# Substitutions in an antibody Fv against a ClpX-type ZB domain-containing protein

The starting design is an antibody Fv that sits around an exposed tryptophan of its target, a bacterial ClpX-type ZB domain-containing protein. Every structure and binding outcome here is computed rather than measured.

Target: MKNSNAKESNVITQTDWRLQGQDWLREELLRYERYAPVRHGSEHDHCEFCWVPFRSREVPGTVREGYVTQDRRWICDTCYEDFKLMFEWILET

Starting design: VH: EVQLVQSGAEVKKPGASVKVSCKASGYISPDDIFHWVRQAPGQGLEWIGYIINKNGVTTYRRKFQGRVTMTADTSTSTVYMELSSLRSEDTAVYYCARSHDRKGVNRFDYWGQGTLVTVSS VL: DVQVTQSPSSLSASVGDRVTITCRSSQSLEDSFFPIFMSWYLHKPGKAPQLLIYENFFRASGVPDRFSGSGSGTDFTLTISSLQPEDFATYYCQQMFGGRFTFGQGTKVEIK

Predicted starting complex, target first:
């Protein structure tokens, strides 16, 4: 009989490199916002999945808006669309 | 300030294993990512893999898959890299380095002093 | 396998010269939503590598303004605007793509 929980999650065949144990993000409430640093000394943040940088200024290879959790963790548009069903995110309008 | 202090030099025979430690001091975040990088004599730098401090999730370069195991002991702020089935071409200086998933994962801003591993018969 | 080719393999220059080092990735980006991110390191014998540039353009803390990174897509450049005596070392780029990291083979910079 298959154990659906344990052995498949110990996976040498990980299907997406962006999935790195972010189980704590499941069912989070997200808002869509333009990026602004929350505290002094923080110049930018990164997507929790693909690590793309968020910056408020136009810089090549960076993004200026995306989805943010209540504790200010950022998720880019691509990773939101790819993982929203897996994580069951709730979008606040 | 962050410091990474590695274990001392090792001499091993082919077929053995080596386990190198990297103890971090100073401010350590659960979001820190620890990388292992080696440099064989006369060669460039070679990335081996990483471990995420908070949950022990690892990613290894494909050529090391099956021979390398990285672990973290959060109670001692120490990460380990074990390389098995050693060959002479595994002779290298092994470095640990830190990055942070919120500050730039390709930003290896702190490095250990390096550990020489010599594999000889 | 992805290769990151650094050019040149070595160079000699005088103090005050402008130095450029390039890295080119063999990674195809034609169907990728994710870019390549490049970082640059300085490495001297007997010492740990030192971060210079991360995320293509950003200087690490304490790195002098003479170091700058540029490029996009698969082609990236480190520029040293005015070479100083302490800058002779081996320089490495490092690609990050798809959660994996690949160093270039290195460029040895020697002062005449």
């Amino acid at each position: 009989m298959k154990n659906s929980n344990a052995k498949e999650s110990n996976v040498i065949t990980q299907t997406d490199w962006r999935l790195q144990g972010q189980d704590w993000l499941r069912e989070e409430l997200l808002r869509y916002e333009r990026y602004a640093p929350v505290r002094h000394g923080s110049e930018h943040d990164h997507c929790e999945f693909c690590w793309v940088p968020f910056r408020s200024r136009e810089v090549p290879g960076t993004v200026r808006e995306g989805y943010v959790t209540q504790d200010r963790r950022w998720i880019c548009d691509t990773c939101y669309e790819d993982f929203k069903l897996m994580f069951e995110w709730i979008l606040e309008t | 300030e962050v410091q990474l202090v590695q274990s001392g030099a090792e001499v091993k025979k082919p077929g053995a294993s080596v386990k190198v430690s990297c103890k971090a001091s100073g401010y350590i975040s659960p979001d820190d990512i620890f990388h292992w990088v080696r440099q064989a004599p006369g060669q460039g730098l070679e990335w081996i893999g990483y471990i995420i401090n908070k949950n022990g999730v690892t990613t290894y370069r494909r050529k090391f898959q099956g021979r390398v195991t990285m672990t973290a002991d959060t109670s001692t702020s120490t990460v380990y890299m074990e390389l098995s089935s050693l060959r002479s071409e595994d002779t290298a200086v092994y470095y640990c380095a830190r990055s942070h998933d919120r500050k730039g994962v390709n930003r290896f801003d702190y490095w250990g002093q390096g550990t020489l591993v010599t594999v000889s018969s | 396998d992805v290769q990151v080719t650094q050019s040149p393999s070595s160079l000699s220059a005088s103090v005050g010269d402008r130095v450029t080092i390039t890295c080119r990735s063999s990674q195809s980006l034609e169907d990728s939503f994710f870019p390549i991110f490049m970082s640059w390191y300085l490495h001297k014998p007997g010492k740990a590598p030192q971060l210079l540039i991360y995320e293509n353009f950003f200087r690490a803390s304490g790195v002098p303004d003479r170091f700058s990174g540029s490029g996009s897509g698969t082609d990236f450049t480190l520029t040293i605007s005015s070479l100083q005596p302490e800058d002779f070392a081996t320089y490495y780029c490092q690609q990050m793509f798809g959660g994996r990291f690949t160093f270039g083979q290195g460029t040895k910079v020697e002062i005449k």

Numbering is sequential along each chain. Binder residues carry VH or VL, and unprefixed residues belong to the target.

VH I33, VH Y50, VH D101, VH V105 and VL M96 surround W51. VH R102 pairs with D45, and VH D31 with R73. CDR-H2 covers Q20, while VL aromatics meet R18, P53 and V59. Each candidate is built on and compared with the incumbent, the best design so far.

## Candidate 1

Problem: Evaluate the effect of VH V105L/VL F34H/VL G98P on affinity.

Solution: Predicted affinity decreases sharply. In the incumbent, VH V105 rests against W51 and VL F34 against R18 and C50. The candidate cannot be placed reliably, so disturbed packing is only a possible cause.

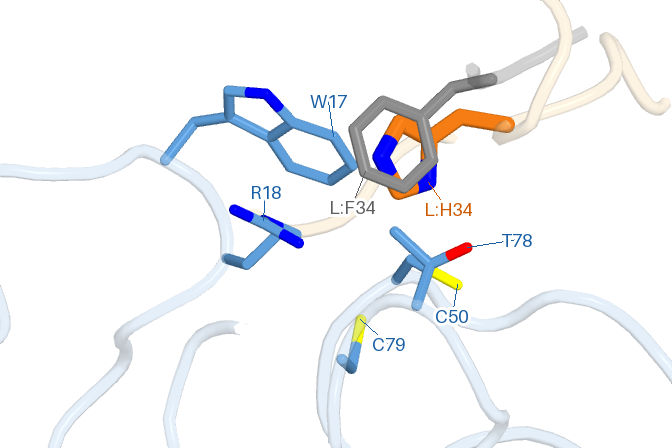
VL F34H near W17, R18 and C50, with the old side chain gray, the new one orange and target residues blue. Throughout, dashed lines are the polar contacts of just the one model drawn; the text follows the consensus of the predictions, so the two can differ.

## Candidate 2

Problem: Is VH R102D/K103V likely to harm binding?

Solution: Yes, it is predicted to be very harmful. No dependable pose emerges, but replacing the arginine that pairs with D45 by aspartate plausibly turns attraction into repulsion. VH K103 only grazes H44 and H46 in the incumbent.

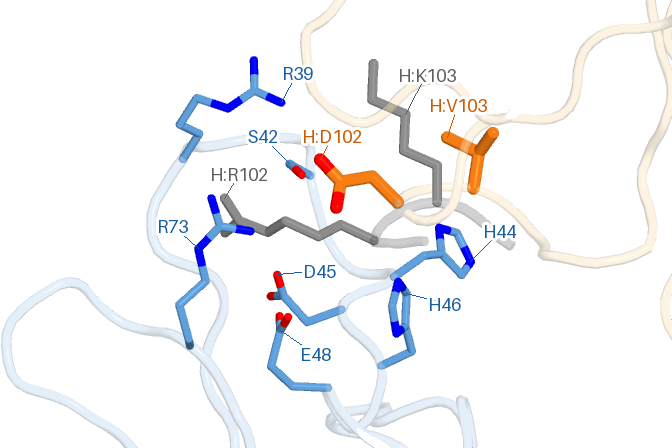
VH R102D/K103V near H44, D45, H46 and R73.

## Candidate 3

Problem: What happens to binding in the VH N55H/VL F101S variant?

Solution: It is expected to fall steeply. The substitutions remove an amide hydrogen-bonded to the Q20 backbone and a ring at the edge of W51. With the new pose uncertain, either could be responsible.

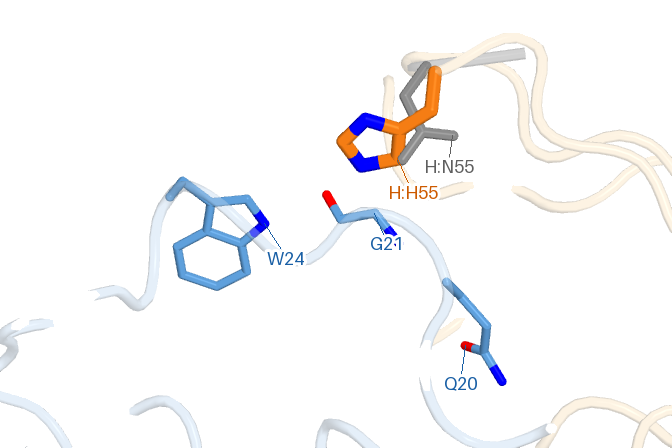
Overlay of VH N55H near Q20, G21 and W24.

## Candidate 4

Problem: How does VH I52V/D101N/R102S alter recognition of the target?

Solution: Predicted recognition worsens. Asparagine removes a negative charge near E48, but serine cannot keep the D45 salt bridge, and valine offers Q20 less surface. These are inferences, since the candidate's placement is unresolved.

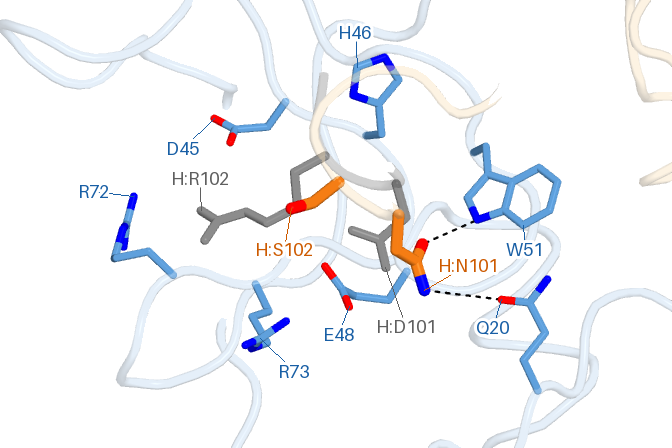
VH D101N/R102S near D45, E48, W51 and R73.

## Candidate 5

Problem: Evaluate the effect of VH V105A/VL F33R on affinity.

Solution: Predicted affinity increases greatly, and this becomes the incumbent. Where phenylalanine only brushes T78, VL R33 lies against it and forms a salt bridge with D82, despite nearby R18. VH A105 keeps contact with W51, and VL F101 now joins it. The charge pair is a plausible cause, though neither substitution is tested alone.

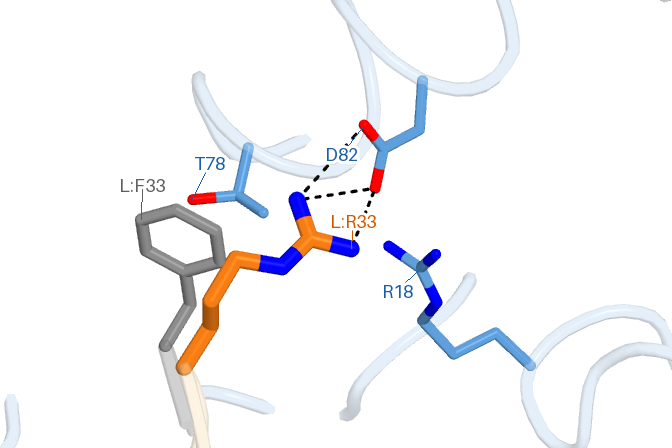
VL F33R near R18, T78 and D82.

## Candidate 6

Problem: Is VH G104Y/VL F34W likely to harm binding?

Solution: Yes, harm is predicted. Tyrosine adds packing against H46, while tryptophan keeps W17, R18 and C50 but loses T78. The salt bridge from VH D31 to R73 disappears as VH K103 gains one with D45. The larger rings seem to rearrange the fit without improving it.

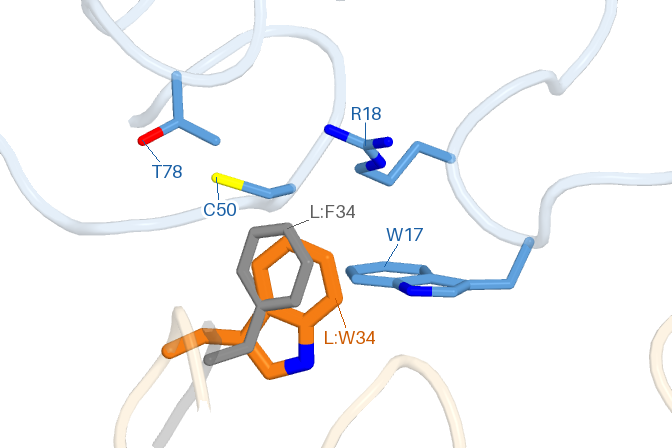
VL F34W near W17, R18, C50 and T78.

## Candidate 7

Problem: What happens to binding with VH R102D/VL M96W?

Solution: Predicted binding drops sharply. The incumbent's VH R102 engages H46 and R73, and its VL M96 touches W51. The candidate has no trustworthy pose, although an acid near D45 and crowding at W51 are reasonable suspects.

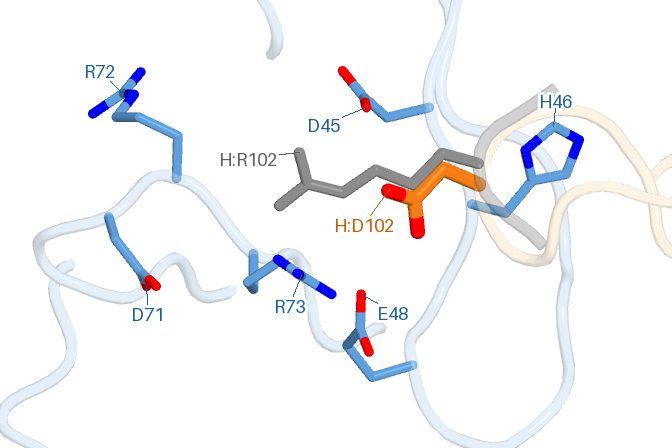
Overlay of VH R102D near D45, H46, E48 and R73.

## Candidate 8

Problem: How does VH A105P/VL F37L/VL G98E alter recognition?

Solution: Modelled recognition improves, and all three substitutions enter the incumbent. Proline reaches H46 as well as W51, and glutamate packs against W17, which glycine scarcely meets. Leucine keeps P53 but loses G61. New CDR-H3 hydrogen bonds to H44 and the R72 backbone suggest a better-seated loop, but the credit cannot be divided.

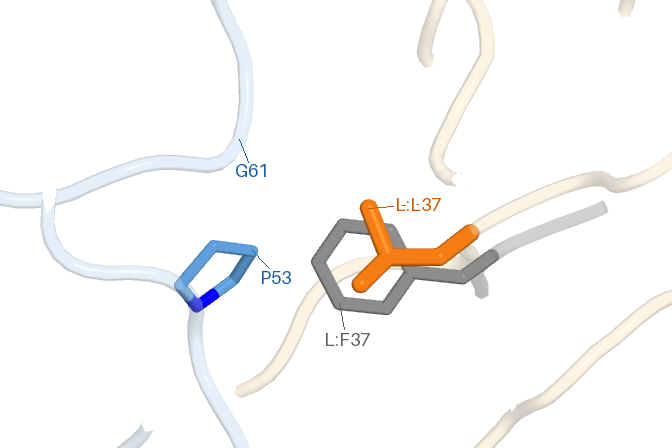
VL F37L near P53 and G61.

## Candidate 9

Problem: Evaluate the effect of VH R102Y/VL E55S/VL F58Y on affinity.

Solution: Computed affinity decreases. VH Y102 only skims the patch where arginine bonds to D45, H46 and R72. VL S55 keeps a hydrogen bond to H46 but loses the R55 salt bridge, and VL Y58 loses V59. Losses on both chains probably contribute.

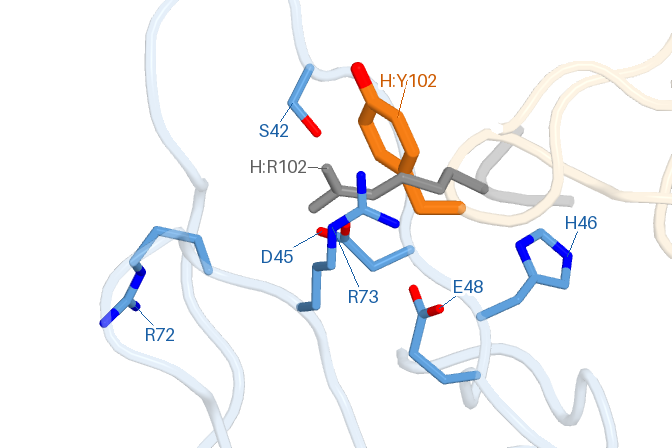
VH R102Y near D45, H46, R72 and R73.

## Candidate 10

Problem: Is VH D101R/P105Q likely to harm binding?

Solution: No, it is predicted to be roughly neutral, and the incumbent stays. Arginine replaces a like-charge encounter with E48 by a salt bridge but gives up W51, while glutamine loses proline's contact with H46. Gain and loss may cancel.

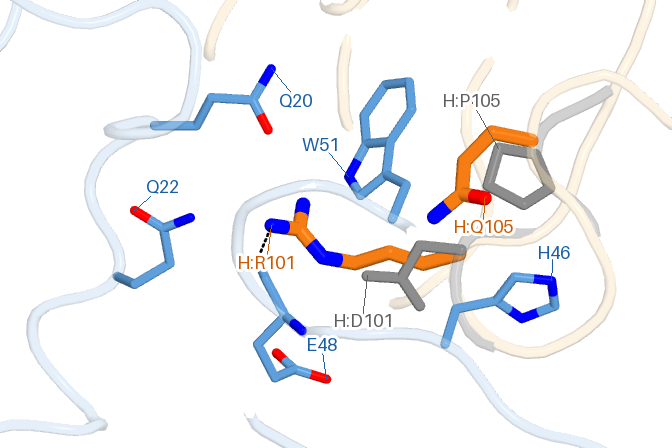
VH D101R/P105Q near H46, E48 and W51.

## Candidate 11

Problem: What happens to binding in the VH R102Y/G104K variant?

Solution: It is predicted to fall steeply. The pose shifts, and tyrosine lies against W24 and W51, abandoning arginine's bonds to D45, H46 and R72. Lysine, like glycine, hardly reaches H46. Aromatic packing apparently fails to replace the polar network.

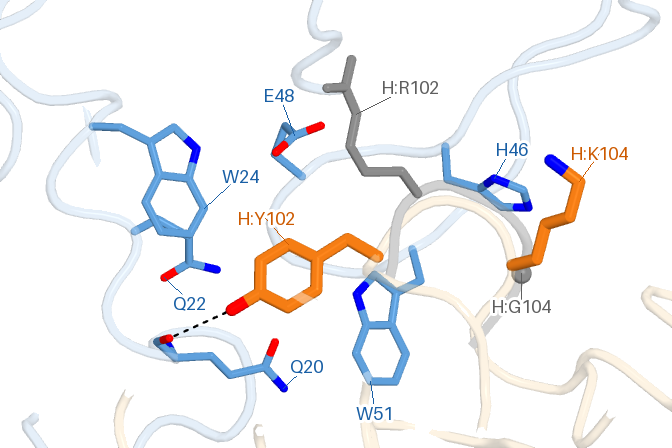
Overlay of VH R102Y/G104K near W24, H46 and W51.

## Candidate 12

Problem: How does VH D31E/G104V/R107S alter recognition?

Solution: Predicted recognition is essentially unchanged, so the incumbent remains. Glutamate preserves the salt bridge to R73, and the other two positions make little target contact before or after, which may explain the tolerance.

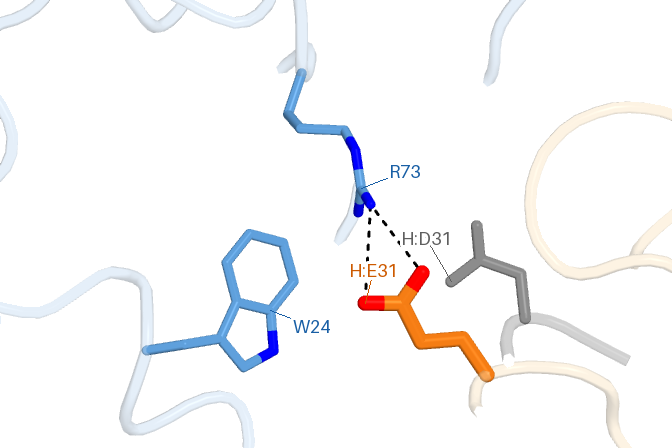
VH D31E near W24 and R73.

## Candidate 13

Problem: Evaluate the effect of VH D31Q/VL P35S/VL F101V on affinity.

Solution: Predicted affinity decreases. Neutral glutamine loses the R73 salt bridge, serine loosens proline's contact with G61, and valine falls short of W51. Any of these could account for the decline.

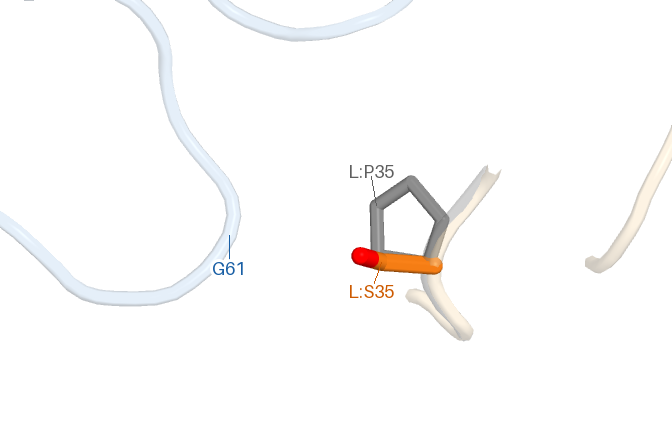
VL P35S near G61.

## Candidate 14

Problem: Is VL P35E/F58E/E98A likely to harm binding?

Solution: Yes, severe harm is predicted. VL E58 gains a salt bridge with R55 but loses V59, and VL E35 retains little contact with G61. VL A98 still meets W17. The new charge pair seemingly cannot repay the lost nonpolar packing.

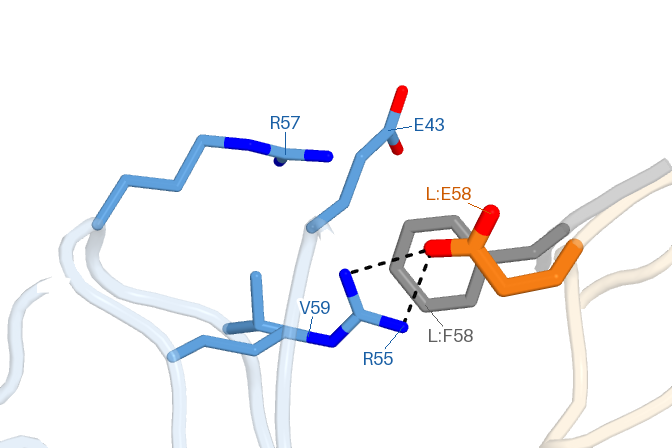
VL F58E near R55 and V59.

## Candidate 15

Problem: What happens to binding with VH D101Y/VH R102H/VL L37T?

Solution: It is expected to stay about level, and the incumbent is kept. Histidine gives up the D45 salt bridge but hydrogen-bonds to H46, E48 and R73. Tyrosine bonds to Q22 and nestles among W24, E48 and W51, while threonine loses P53. The alternative network may offset the losses.

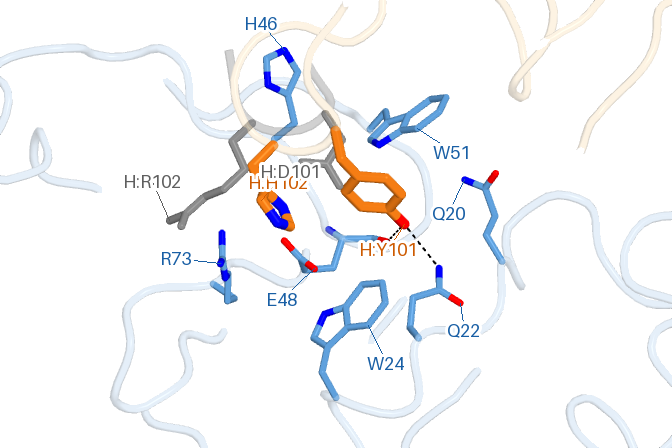
VH D101Y/R102H near W24, H46, E48, W51 and R73.

## Candidate 16

Problem: How does VH D101K/VL L37F alter recognition?

Solution: Modelled recognition improves, and this becomes the incumbent. Lysine turns repulsion from E48 into a salt bridge despite nearby R73 and, unlike arginine in candidate 10, keeps W51. The restored phenylalanine covers G61 as well as P53. Either or both may supply the gain.

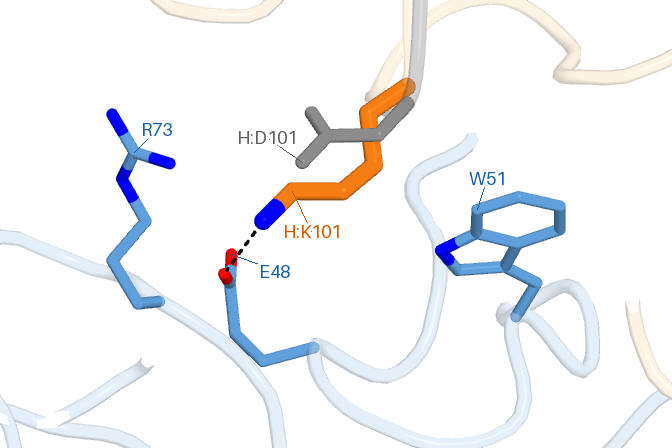
VH D101K near E48, W51 and R73.

## What the target wants

Candidate 16 is the best design overall and is predicted to bind far better than the start, from which it differs by VH D101K/V105P and VL F33R/G98E.

Final design: VH: EVQLVQSGAEVKKPGASVKVSCKASGYISPDDIFHWVRQAPGQGLEWIGYIINKNGVTTYRRKFQGRVTMTADTSTSTVYMELSSLRSEDTAVYYCARSHKRKGPNRFDYWGQGTLVTVSS VL: DVQVTQSPSSLSASVGDRVTITCRSSQSLEDSRFPIFMSWYLHKPGKAPQLLIYENFFRASGVPDRFSGSGSGTDFTLTISSLQPEDFATYYCQQMFEGRFTFGQGTKVEIK

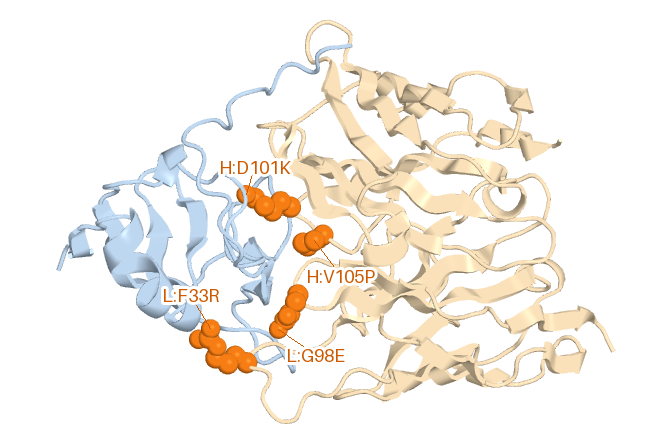
The final complex, with the target pale blue, the binder pale orange and side chains that differ from the start as orange spheres.

The predictions favor enclosing W51 with largely nonpolar side chains: VH I33, VH Y50, VH P105, VL M96 and VL F101. Phenylalanines at VL 34, VL 37, VL 57 and VL 58 extend the packing, VL E98 meets W17, and the VH N55 amide bonds to the backbone of Q20 and G21.

Around this core they favor complementary charges: an acid at VH 31 for R73, lysine at VH 101 for E48, arginine at VH 102 for D45, arginine at VL 33 for D82 and glutamate at VL 55 for R55. Histidine at VH 102 is tolerated in the candidate carrying VH Y101.

They disfavor designs with aspartate, serine or tyrosine at VH 102, histidine or tryptophan at VL 34, or acids replacing the packing at VL 35 and VL 58. Because the substitutions always come in groups, each single-position preference remains an inference.